The starting design is an antibody Fv set against a glutaredoxin family protein from Vagococcus lutrae. Structures and outcomes here are computed rather than measured, so every effect on binding is a prediction.

Target: MKIKLYTTDSICPKCKLTKRKLNDMQLNYLEIIATDEDKKLLKEKGFLEFPVIVLNDNWEESWSGYRVDKLNELKE

Starting design: VH: EVKLVESGGDLVKPGGSLKLSCAASGFELKNYYMSWVRQTPDKRLEWVATIKRQSGKTYYPDSVKGRFTISRDNAKNTLYLQMSSLKSEDTAMYYCARHLITARYTIYYWGQGTTVTVSS VL: DIELTQSPSSLTVTAGEKVTMSCKSSQSLYSSDKKINLLTWYQQKPGQPPKLLIYWASSRASGVPDRFTGSGSGRDFTLTISSVQAEDLAVYYCQNALTSSLTFGAGTKLELK

Modelled complex:
Amino acid sequence: MKIKLYTTDSICPKCKLTKRKLNDMQLNYLEIIATDEDKKLLKEKGFLEFPVIVLNDNWEESWSGYRVDKLNELKE
Amino acid sequence: EVKLVESGGDLVKPGGSLKLSCAASGFELKNYYMSWVRQTPDKRLEWVATIKRQSGKTYYPDSVKGRFTISRDNAKNTLYLQMSSLKSEDTAMYYCARHLITARYTIYYWGQGTTVTVSS
Amino acid sequence: DIELTQSPSSLTVTAGEKVTMSCKSSQSLYSSDKKINLLTWYQQKPGQPPKLLIYWASSRASGVPDRFTGSGSGRDFTLTISSVQAEDLAVYYCQNALTSSLTFGAGTKLELK
């Protein structure tokens, strides 16, 4: 399973919480510090806050913010 | 675009064997929980097998355990259901199914199905 | 295994009416560690495979119209269609999503006059 985590170079408490949760669950992820182009794409997809999580390059199951309920489902 | 295409459904006699295939496209099978779900002639839905994405661990209801085997070939991106010791109650439309990730026991994508008929 | 009982077995209504159908579970579908109810609803139109409507008891799947509402908790769940359309002719199934033993209700058939 591929986990992409879009973050920002600004202060982002929800990004920190999400990374901590993924690390505690021993799940590998790719952190992408969003470029201006990335931010435009994320806004077009309807995401208004960081972090944005994308699973298996699939925007259908993506979400934004700190979502413990969704993170807990990633563990097999 | 995600597609699931089942094949291999046939008419077989009781005690016979059959192998179903599900060709997947638009995603990699290894990244998702996958299931076979059947619909009997009375329109009831029955789960028959699941394979997990990471561990590849398999699960079956008691009604098919020991007779059915779910497997996958990641290189061919194909899911299989090997059926043996077939009974008349195994007559159904068999669907290949891809689960959601964020709701792991919820099915999001269903194939069109393949029909298995077990009859003398 | 978790048993699901759907009622009624069938409904006949006029387009534009509100429809309510029930799914009752033999065990609670609430997950305390996830803090959600793990019940799923599917729609199956004639000649088609099932289609995901609602997961987590109340979350609509992508592309599902907002006239479909899932509600309930624990053992008792409801699917509501606020204003039935002609294209809603289908059988509606609930499914236990709490355990790896995916069990389905027998379905509620919706027919239009």

Heavy- and light-chain residues carry H: and L:, target residues have no prefix, and numbering is sequential along each chain. CDR-H3 runs from Glu60 and Glu61 to the helix bearing Lys70 and Glu73, which the light chain also touches. CDR-H1 meets Met1 and Asn56, and CDR-H2 gathers around Glu76.

The first candidate is H:Leu100→Tyr + H:Thr102→Ile + L:Asp33→Leu. H:Leu100 rests on Glu61, H:Thr102 hydrogen-bonds to Glu61 and packs against Trp63 and Lys70, and L:Asp33 grazes Asn72. This variant has lower predicted affinity than the starting design. Tyrosine adds a hydrogen bond to the Glu60 backbone, leucine finds no stable partner, and isoleucine keeps the packing but loses the Glu61 bonds. That loss may matter, though the mutations cannot be separated.

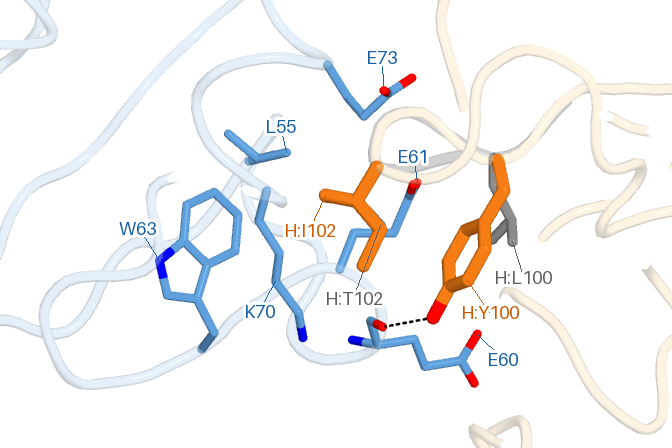
H:Thr102→Ile and H:Leu100→Tyr near Glu60, Glu61, Trp63 and Lys70, with old side chains gray, new ones orange and target residues blue. In every panel, a dashed line is a polar contact in that particular model; only those that persist from model to model count as bonds in the text.

H:Tyr108→Arg replaces a CDR-H3 ring that lies against Glu60. With it, the binder appears in the model to bind more tightly, and this becomes the running best. Arginine keeps the contact and adds a salt bridge, so charge pairing is the likely gain.

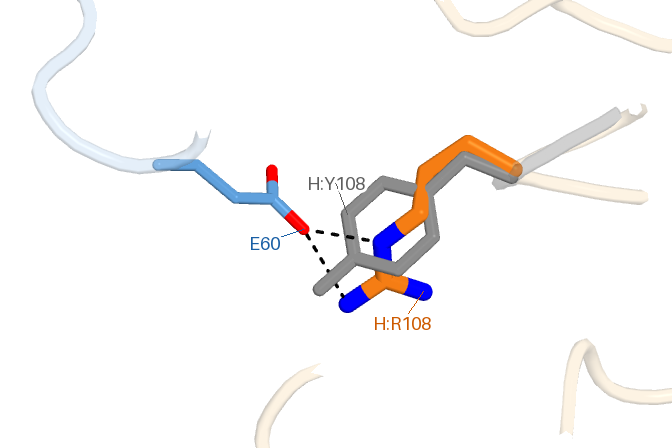
H:Tyr108→Arg beside Glu60.

H:Thr102→Ser removes a methyl group from the residue touching Glu61, Trp63 and Lys70. The predicted effect is strongly unfavorable. Serine preserves the Glu61 hydrogen bonds but no longer packs against Trp63 or Lys70, suggesting that this small nonpolar contact is valuable.

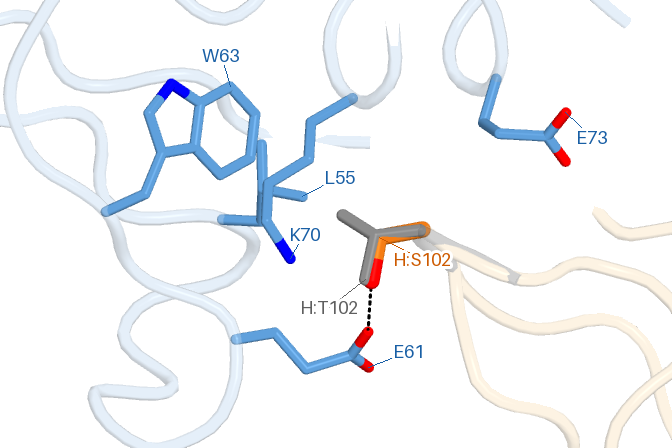
H:Thr102→Ser among Glu61, Trp63 and Lys70.

H:Leu100→Met changes the CDR-H3 side chain resting on Glu61. Predicted affinity rises, and methionine joins H:Arg108 in the running best. It rests on the same glutamate, while H:Arg108 loses its packing on Glu60 but keeps its salt bridge. These contacts do not explain the gain.

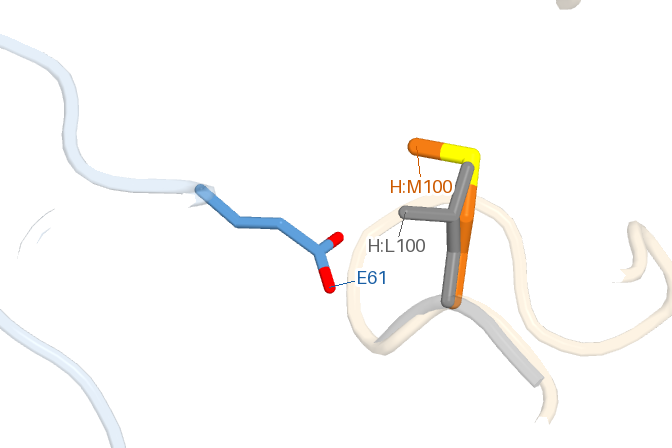
H:Leu100→Met beside Glu61.

H:Gln54→Ser shortens a CDR-H2 residue that packs against Glu76 and bonds to it through the backbone. The modeled binder appears to bind about as tightly, and the running best stands. Serine keeps the backbone bond and trades packing for a side-chain hydrogen bond, apparently an even exchange.

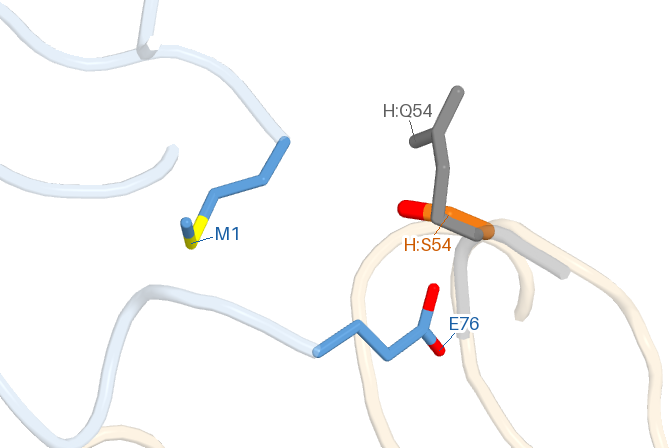
H:Gln54→Ser near Met1 and Glu76.

In H:Tyr33→Asn + H:Thr102→Gln + H:Tyr109→His, the outgoing residues touch Glu76, the Glu61–Trp63–Lys70 patch and Glu60, respectively. The computed effect is highly unfavorable. Asparagine loses Glu76, and histidine keeps only a hydrogen bond to Glu60. Glutamine gains bonds to Lys70 and the Glu60 backbone, but the H:Arg108 salt bridge and H:Met100 packing disappear. The longer side chain may displace the loop, although no mutation is isolated.

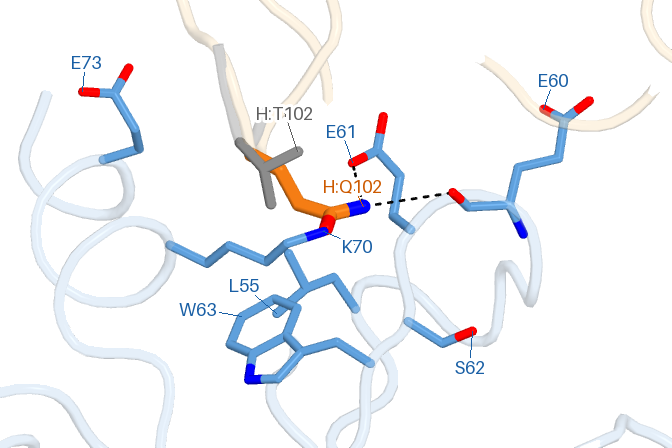
H:Thr102→Gln among Glu60, Glu61, Trp63 and Lys70.

H:Arg104→Gln alters a CDR-H3 residue that packs and forms a salt bridge with Glu73 and bonds to the backbones of Asn72, Glu73 and Lys75. Predicted affinity falls below the running best. Glutamine retains the Glu73 and Lys75 backbone bonds but gives up the rest. Positive charge probably suits the exposed carbonyls at this helix end as well as the glutamate.

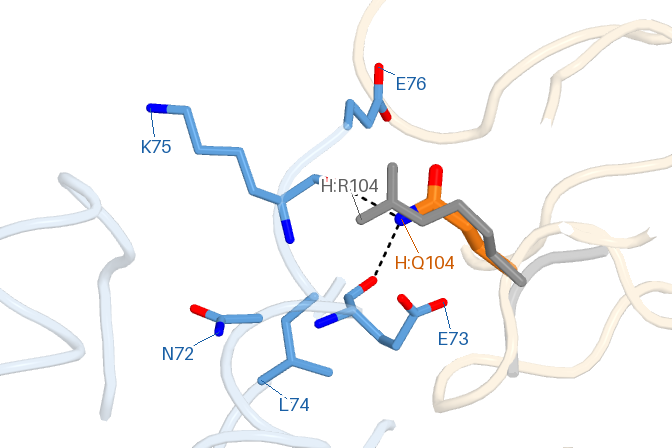
H:Arg104→Gln beside the stretch from Asn72 to Glu76.

H:Tyr33→Met swaps out the CDR-H1 ring lying against Glu76. In the model, the binder appears to hold the target less tightly. Methionine makes no lasting contact, and H:Ile101 stops packing on Glu61. The broad, rigid ring seems to supply a surface that a flexible chain cannot.

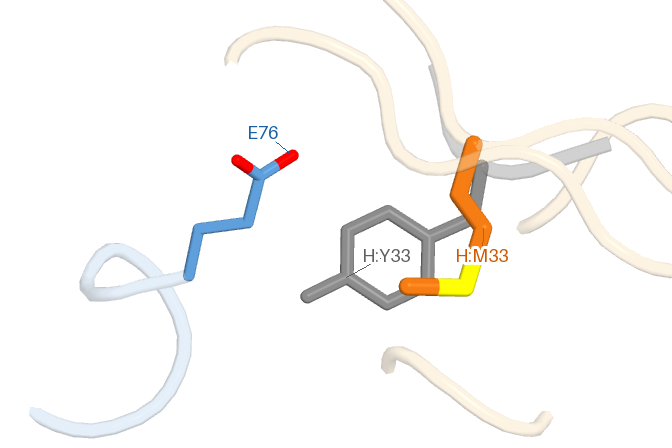
H:Tyr33→Met near Glu76.

H:Arg104→Asn returns to the arginine that engages Glu73 and the neighboring backbone. It is predicted to be strongly unfavorable. Asparagine bonds only to Glu73, missing even the Lys75 backbone that glutamine reaches, and H:Ile101 again loses its Glu61 packing. Length therefore seems to count alongside charge.

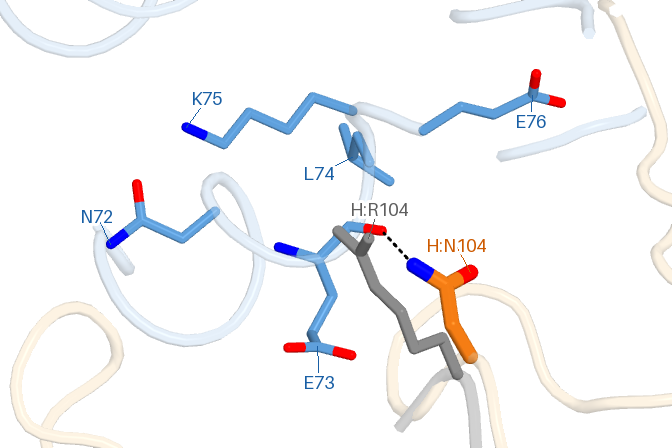
H:Arg104→Asn beside the stretch from Asn72 to Glu76.

H:Tyr33→Thr + H:Thr102→Tyr + H:Arg108→Tyr changes the ring on Glu76, the threonine at Glu61, Trp63 and Lys70, and the salt-bridge partner of Glu60. Predicted affinity is far below the running best. H:Thr33 loses contact, H:Tyr102 packs without hydrogen bonding, and H:Tyr108 cannot pair charges. A new H:Arg98 salt bridge to Glu61 evidently does not compensate, and any of the mutations could contribute.

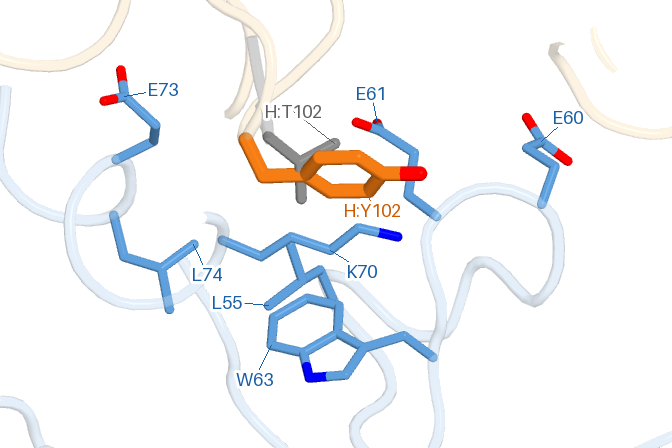
H:Thr102→Tyr among Glu61, Trp63 and Lys70.

H:Arg53→Glu reverses the charge of a CDR-H2 residue that contacts Met1 and Glu76 and bonds to the Leu74 backbone. The binder is expected to bind much less tightly. No reliable arrangement of the complex emerges, so new contacts are unknown. Plausibly, glutamate cannot donate the bond to Leu74 and is repelled by Glu76.

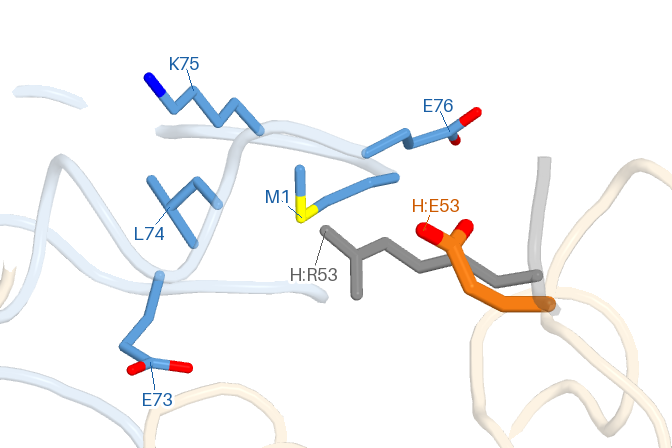
H:Arg53→Glu near Met1, Leu74 and Glu76.

H:Thr102→Lys puts a long, positive side chain where threonine meets Glu61, Trp63 and Lys70. The predicted effect is severely unfavorable, and again the model cannot place the binder with confidence. Despite the nearby glutamate, lysine may be too long for the site and too close to Lys70.

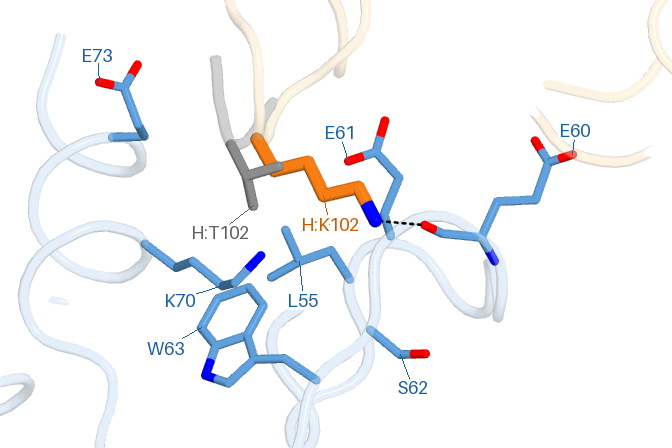
H:Thr102→Lys near Glu61, Trp63 and Lys70.

H:Gln54→Lys + L:Lys35→Gly + L:Trp56→Arg spans both chains. H:Gln54 touches Glu76, L:Lys35 has no stable partner, and L:Trp56 in CDR-L2 lies against Asp69 and Lys70. Predicted affinity is higher, and all three enter the running best. H:Lys54 keeps only the backbone bond, and glycine makes no contact. L:Arg56 forms a salt bridge with Asp69 despite approaching the like-charged Arg67, and L:Lys34 now packs on Asp69. Engaging that aspartate is a plausible cause, but the credit belongs to the set.

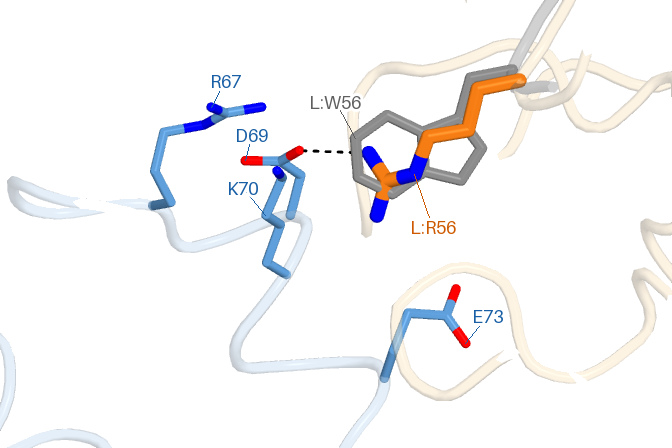
L:Trp56→Arg near Arg67, Asp69 and Lys70.

H:Lys54→Ser + H:Thr102→Leu + L:Ser100→Val alters the residue whose backbone bonds to Glu76, the threonine at Glu61, Trp63 and Lys70, and a CDR-L3 residue with no stable contact. The modeled binder appears to bind less tightly. Serine keeps the backbone bond, and valine stays unengaged. Leucine extends the packing to Leu55 but lacks the side-chain bond to Glu61, while H:Arg98 loses a salt bridge to Glu60 and L:Arg56 nears Lys70. Since serine at H:54 was tolerated earlier, leucine is the likelier, though unproven, cause.

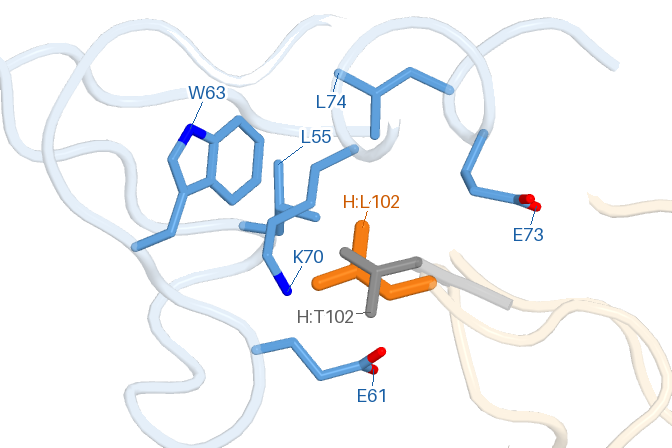
H:Thr102→Leu among Leu55, Glu61, Trp63 and Lys70.

H:His99→Gln changes a CDR-H3 residue with no lasting target contact. The computed effect is unfavorable. Glutamine makes no contact either, yet H:Tyr32 stops packing on Asn56 and H:Arg104 loses hydrogen bonds to Asn72 and Glu73. Histidine may support the loop's shape indirectly.

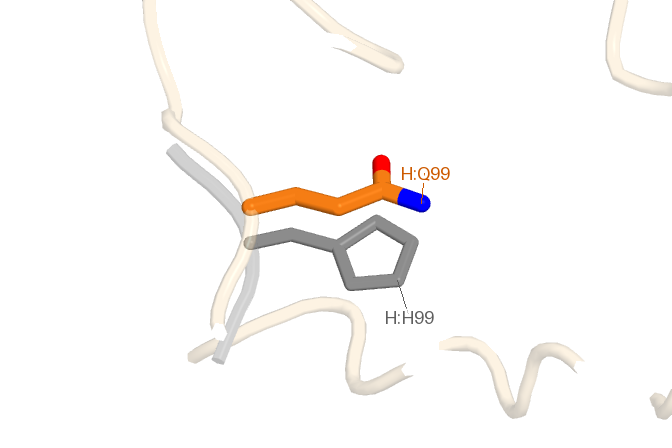
H:His99→Gln, with no target residue close enough to be drawn.

The best design overall carries H:Gln54→Lys + H:Leu100→Met + H:Tyr108→Arg + L:Lys35→Gly + L:Trp56→Arg. It is predicted to bind far better than the start, with a confidently modeled interface.

Final design: VH: EVKLVESGGDLVKPGGSLKLSCAASGFELKNYYMSWVRQTPDKRLEWVATIKRKSGKTYYPDSVKGRFTISRDNAKNTLYLQMSSLKSEDTAMYYCARHMITARYTIRYWGQGTTVTVSS VL: DIELTQSPSSLTVTAGEKVTMSCKSSQSLYSSDKGINLLTWYQQKPGQPPKLLIYRASSRASGVPDRFTGSGSGRDFTLTISSVQAEDLAVYYCQNALTSSLTFGAGTKLELK

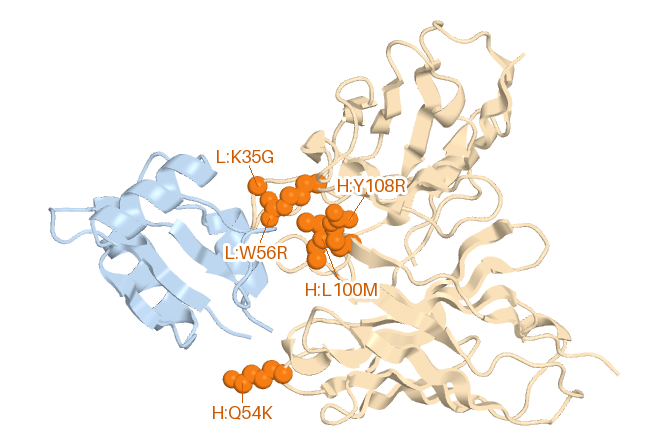
The whole final complex, with the target pale blue, the binder pale orange and side chains that differ from the start as orange spheres.

For this target, the predictions favor long, positive side chains at the acidic residues and exposed backbone: H:Arg108 at Glu60, H:Arg104 at Glu73 and the helix end, and H:Arg53 at Leu74 beside Glu76. L:Arg56 at Asp69 fits this pattern, though it is tested only in combination. Between Glu61, Trp63 and Lys70, they favor threonine at H:102, which combines compact size, a hydroxyl and a methyl. They also prefer methionine over leucine at H:100, tyrosine at H:33 against Glu76, and histidine at H:99, while H:54 appears more tolerant. They argue against an acid at H:53, shorter neutral residues at H:104, losing the ring at H:33, and trimming, enlarging or charging H:102.